Interviewer: What is the target, and where is the binding site?

Designer: It is eS17, a protein of the small ribosomal subunit. The site is a largely hydrophobic patch of helices and adjoining loops, edged with charged residues. Every structure and binding outcome here is computed, not measured.

Interviewer: The target sequence is: MGKVRINVVKRTARKLLQMYPDLFTRDFEHNKKVVSQLIEVNSKKLRNQIAGYITHLKKVEERRQKVELREEYL

The starting binder, a nanobody numbered sequentially along its chain, is: QLQLVESGGGLVQAGGSMRLSCAASRNITYYVMGWHRQAPGKQRELVAKILWRRIDYADSVKGRFTISRDNTKNTVYLQMNSLKVEDTAVYYCAASRVFQENYYWGQGTQVTVSS

In silico complex, binder last:
Amino acid sequence: MGKVRINVVKRTARKLLQMYPDLFTRDFEHNKKVVSQLIEVNSKKLRNQIAGYITHLKKVEERRQKVELREEYL
Amino acid sequence: QLQLVESGGGLVQAGGSMRLSCAASRNITYYVMGWHRQAPGKQRELVAKILWRRIDYADSVKGRFTISRDNTKNTVYLQMNSLKVEDTAVYYCAASRVFQENYYWGQGTQVTVSS
Repeated sequence: MGKVRINVVKRTARKLLQMYPDLFTRDFEHNKKVVSQLIEVNSKKLRNQIAGYITHLKKVEERRQKVELREEYL
Repeated sequence: QLQLVESGGGLVQAGGSMRLSCAASRNITYYVMGWHRQAPGKQRELVAKILWRRIDYADSVKGRFTISRDNTKNTVYLQMNSLKVEDTAVYYCAASRVFQENYYWGQGTQVTVSS
């Protein structure tokens, strides 16, 4: 598993975050648990990478409050 | 394994209301929960689905049916108002993980709408 497909990780993370933005936080351990409960993933490494990227996106979102988030999320 | 048991079906006059319940054997917070229906001679079709705050309805039931859930009771509901004869079907509760096509199904409950 040293060759994880980075595009799969990023796409899955973005899709989960777009669909369920309120389920995820800036806390990696929390996001790891949520990913495990939302989807079936065969590898802990892949699960951790998806959760890690979600955590990254949440931290970026917080720093850039004015980044275009669509009104439909309100 | 997740087990689902539907209840609340029966006979109702057109224009009437009925509420279906689906009791789950374990926590459903992170499952995509839904209602499907199958009328005689027809394919099973999605009626409504819910995960978290995201809800989707079939066009044929929008404005008349409401899906909801009570996670403390592991129960999903379908409130059906302004019922029509064409709503007559067996209604099935369903659950899946996100991105999965394999569903857990209940046994179904018959809803019959008479004119």

The first step is L51I in CDR2, where leucine rests against target Y20. Does the variant lose affinity?

Designer: Yes, a loss is predicted, and no reliable binding pose emerges. Isoleucine branches closer to the backbone, so it may fit poorly despite being similarly hydrophobic.

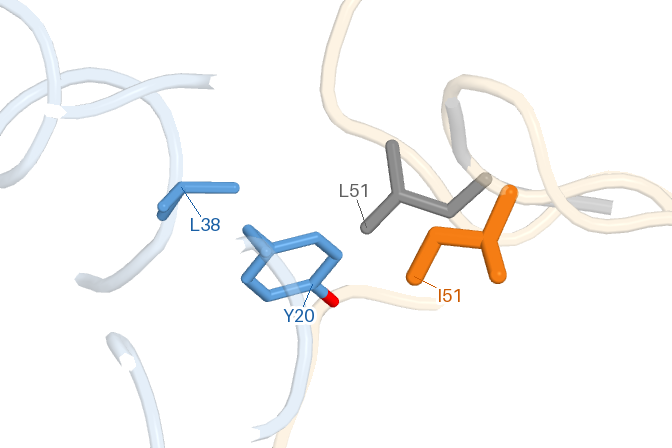
L51I near target Y20 and L38, with the old side chain gray, the new one orange and target residues blue. Dashes in these pictures mark polar contacts in a single prediction; the text counts only contacts that most of the models share.

Interviewer: In CDR1, Y30 lies against target L23, Q37 and L38, while V32 grazes target Y20. Should I worry that Y30F/V32W might wreck binding?

Designer: Yes, binding is predicted to worsen, and the pose is uncertain. Either the missing hydroxyl or the bulky tryptophan could be responsible.

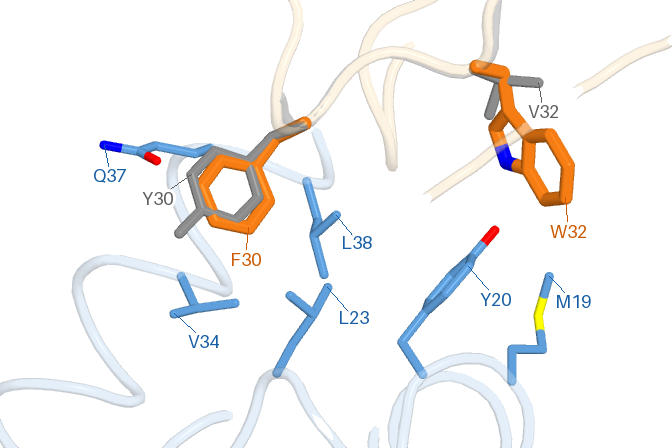
Y30F/V32W overlaid on the parent pose, with target M19, Y20, L23, V34, Q37 and L38.

Interviewer: Does Y30N, replacing that same tyrosine, sacrifice binding strength?

Designer: Yes, predicted strength falls, with no dependable pose. Small, polar asparagine probably cannot cover the target's leucines as a ring does.

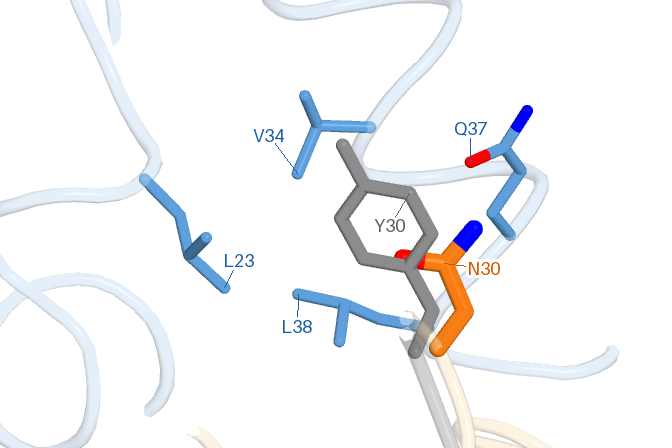
Y30N overlaid on the parent pose, with target L23, V34, Q37 and L38.

Interviewer: Is Y30I, beside those leucines, expected to keep, gain or lose binding?

Designer: It is expected to lose binding, and its placement is unclear. Hydrophobicity alone seems insufficient; tyrosine's reach or flat shape may matter.

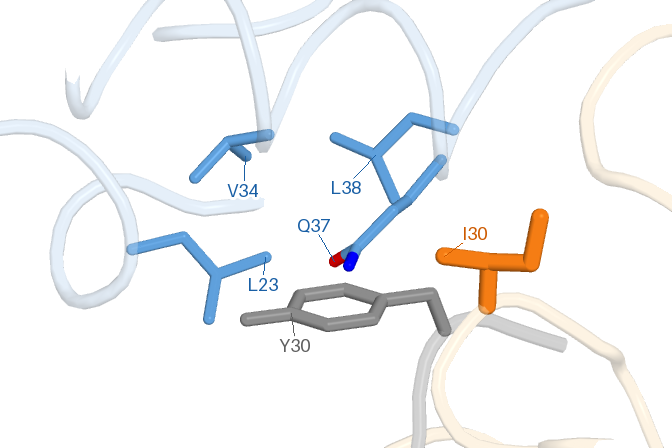
Y30I with target L23, V34, Q37 and L38.

Interviewer: In CDR3, R97 leans on target Q37 and hydrogen-bonds to its backbone. Is V32L/R97S, which also changes the valine near target Y20, worth synthesizing for tighter binding?

Designer: No, it is predicted to bind worse, without a settled pose. Serine may be too short for that hydrogen bond, though the leucine could also contribute.

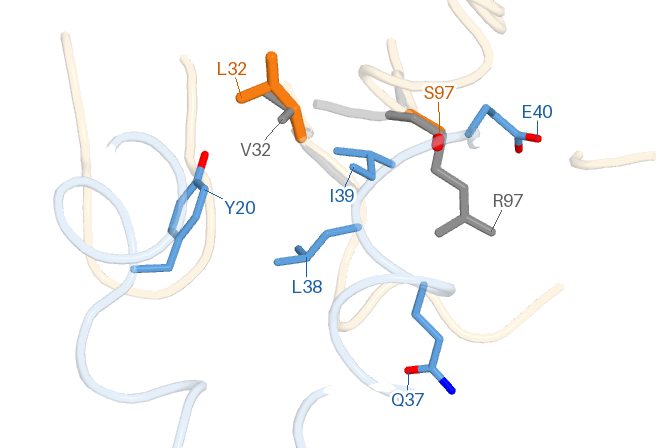
V32L/R97S overlaid on the parent pose, with target Y20, Q37, L38, I39 and E40.

Interviewer: Y30N/R54G replaces the tyrosine on the target's leucines and a CDR2 arginine that brushes target M19. Does it undermine what the parent sequence does well?

Designer: Yes, modelled binding weakens and the pose is unresolved. Y30N is unfavorable alone, and R54G does not rescue it.

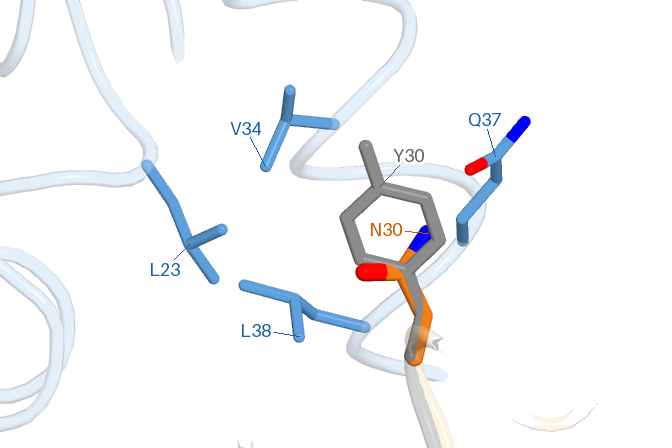
Y30N from this pair, overlaid on the parent pose, with target L23, V34, Q37 and L38.

Interviewer: Next is V98L/F99L in CDR3. V98 nestles among target Y20, L38 and I39, sharing a backbone hydrogen bond with L38, and F99 covers target K15, L16, M19 and I39. Does the variant lose affinity?

Designer: Yes, computed affinity drops, and no trustworthy pose appears. Leucine might crowd the valine's space or underfill the phenylalanine's; this step cannot separate the two.

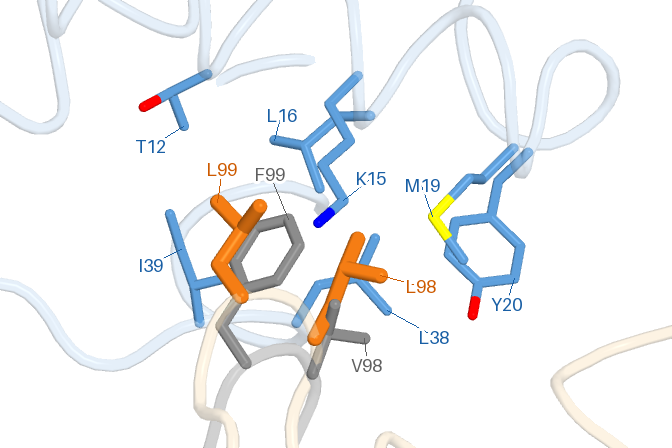
V98L/F99L with target T12, K15, L16, M19, Y20, L38 and I39.

Interviewer: The parent sequence is still the starting one. Should I worry about R97K, given the arginine's hydrogen bond to target Q37?

Designer: No, it is predicted to enhance binding, and it carries forward. Lysine keeps that bond and settles against target L38 and I39, while binder R54 gains contact with target Y20. The slimmer charged tip may fit this edge better.

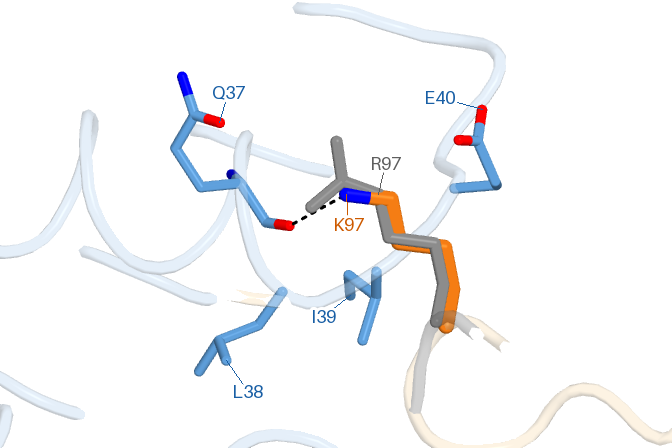
R97K with target Q37, L38, I39 and E40.

Interviewer: In CDR2, W52 now hydrogen-bonds to target D22 and lies against it and target L23. Does W52G sacrifice binding strength?

Designer: No, predicted strength improves, and the edit joins the parent sequence. Glycine hardly reaches either residue, but binder Y30 gains contact with target V34, and binder L51 with target L23. Binder R53 trades its salt bridge to target D22 for a backbone hydrogen bond, and binder F99 loses touch with target M19. Removing the bulky ring may let neighboring residues settle closer.

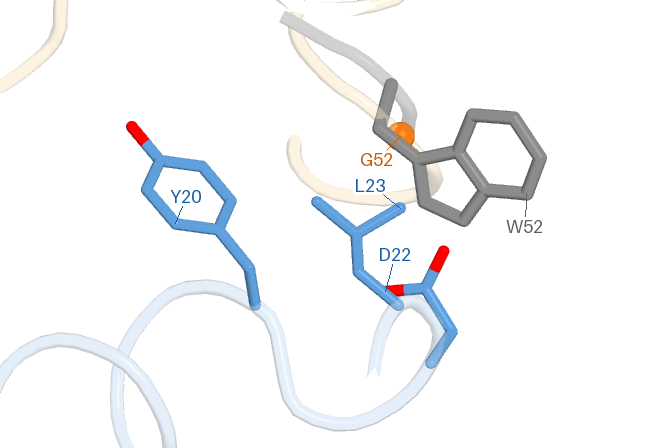
W52G with target Y20, D22 and L23.

Interviewer: V98N replaces the valine among target Y20, L38 and I39. Is it expected to keep, gain or lose binding?

Designer: A large loss is expected, with no reliable pose. Burying a polar amide among hydrophobic side chains is probably costly.

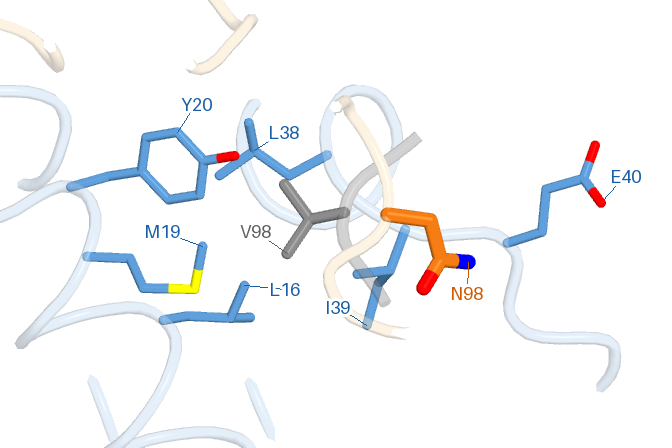
V98N with target L16, M19, Y20, L38, I39 and E40.

Interviewer: Binder Y30 now spans target L23, V34, Q37 and L38. Is Y30R worth synthesizing for tighter binding?

Designer: No, it is predicted to bind far worse, and its placement is uncertain. Arginine has reach, but its charge likely suits this greasy surface poorly.

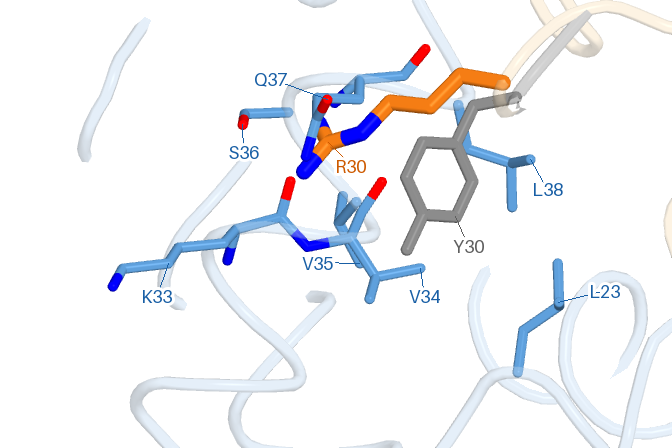
Y30R overlaid on the parent pose, with target L23, V34, Q37, L38 and their neighbors.

Interviewer: In CDR3, Q100 only grazes target E40, and E101 has no lasting target contact. Does Q100S/E101D undermine the parent sequence?

Designer: No, it is predicted to build on it, and both edits carry forward. Serine still just brushes target E40 and aspartate makes no stable contact, but binder F99 regains target M19. The direct contacts don't explain the gain; either edit might subtly reshape the loop.

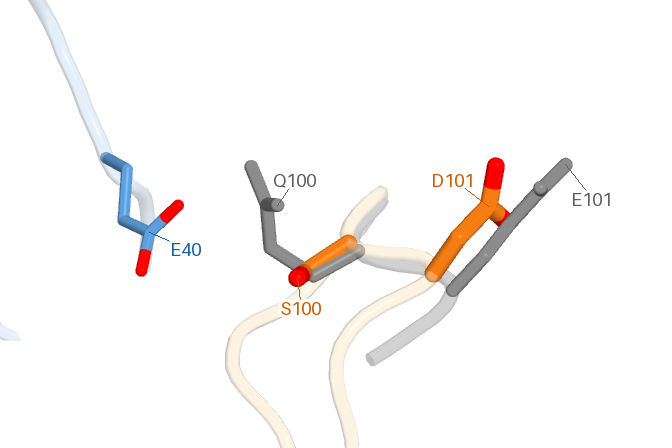
Q100S/E101D with target E40.

Interviewer: Binder L51 now touches target Y20, L23 and L38. Binder K97 lies along target Q37, L38 and E40, bonding to the Q37 backbone. Does L51V/K97R lose affinity?

Designer: Yes, predicted affinity falls sharply. Valine meets target M19 instead, and arginine keeps the hydrogen bond but otherwise rests only on target E40. Binder R53 shifts from target D22 to M19 and P21, and binder R54 leaves target Y20. CDR2 appears to slip, and undoing the favorable lysine probably adds to the cost.

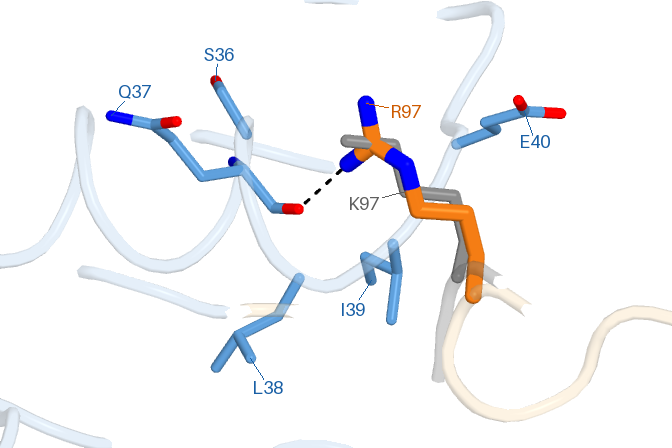
K97R from this pair, with target S36, Q37, L38, I39 and E40.

Interviewer: Binder G52 scarcely meets target D22 and L23. Should I worry that G52I might wreck binding?

Designer: Yes, binding is predicted to worsen greatly. Isoleucine does rest against target L23, so contacts alone don't explain it. The loop may need glycine's small size or backbone freedom.

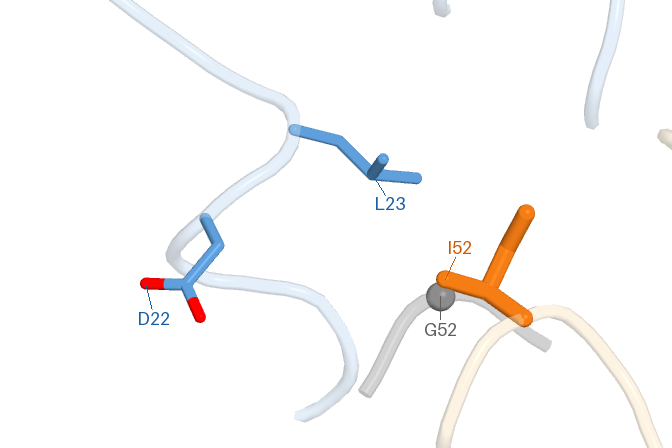
G52I with target D22 and L23.

Interviewer: Binder V32 grazes target Y20, and binder R54 leans on it. Does V32N/R54Y sacrifice binding strength?

Designer: Yes, much of the predicted strength goes. Asparagine hydrogen-bonds to target Y20, while tyrosine bonds to target Q18 and lies on Q18 and M19. But binder L51 loses target Y20 and L38, and binder R53 moves from target D22 to Q18, M19 and P21. The new hydrogen bonds apparently cannot repay the lost hydrophobic contact, and either edit could be the cause.

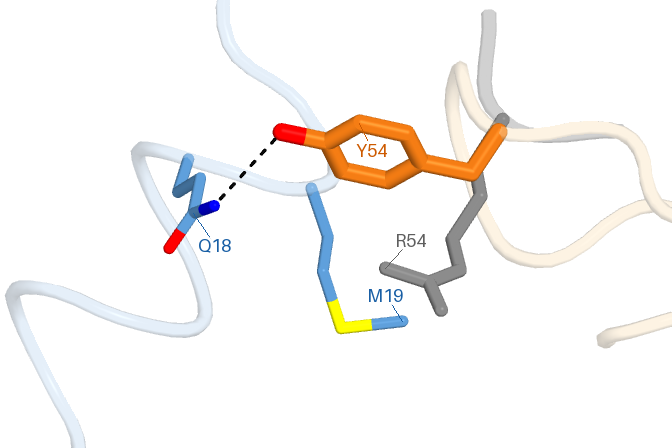
R54Y from this pair, with the parent binder overlaid on the new pose, beside target Q18 and M19.

Interviewer: L51V alone shortens the leucine on target Y20, L23 and L38. Is it expected to keep, gain or lose binding?

Designer: It is expected to lose binding, so the parent sequence stands. Valine again meets target M19, with the same shifts of binder R53 and R54, which ties that slip to this edit. Like isoleucine, valine branches near the backbone, suggesting that leucine's shape matters.

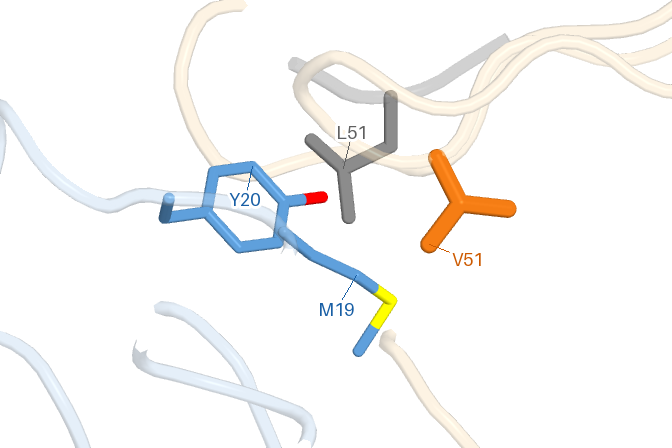
L51V, with the parent binder overlaid on the new pose, beside target M19 and Y20.

Interviewer: Which design is best overall?

Designer: R97K/W52G/Q100S/E101D is predicted to bind far better than the start, with moderate confidence in the modelled interface. Its sequence is: QLQLVESGGGLVQAGGSMRLSCAASRNITYYVMGWHRQAPGKQRELVAKILGRRIDYADSVKGRFTISRDNTKNTVYLQMNSLKVEDTAVYYCAASKVFSDNYYWGQGTQVTVSS

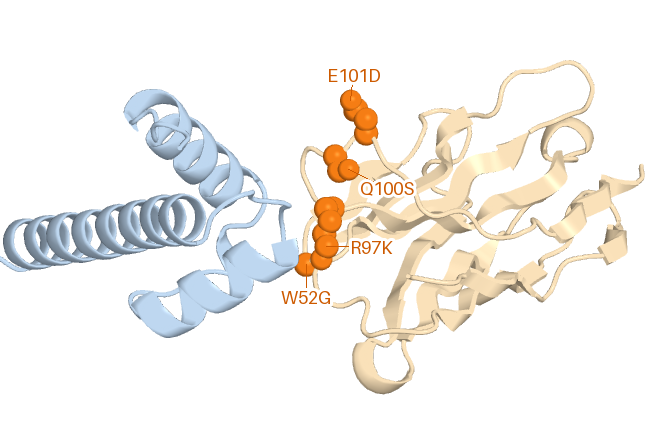
The final complex, target pale blue and binder pale orange, with side chains that differ from the start as orange spheres.

Interviewer: What does this target want from a binder?

Designer: The predictions favor closely fitted hydrophobic cover. That means binder Y30 over target L23, V34 and L38, binder L51 against target Y20, L23 and L38, compact binder V98 pairing its backbone with target L38, and binder F99 across target L16, M19 and I39.

Around that core, they favor lysine at binder position 97 for the target Q37 backbone, glycine at 52, and the shorter S100/D101 pair, with binder R53 beside target D22 and binder R54 on target Y20. They disfavor replacing the tyrosine at 30, branching near the backbone at 51, bulk at 52, a polar side chain at 98, and new hydrogen bonds gained at the expense of the hydrophobic core.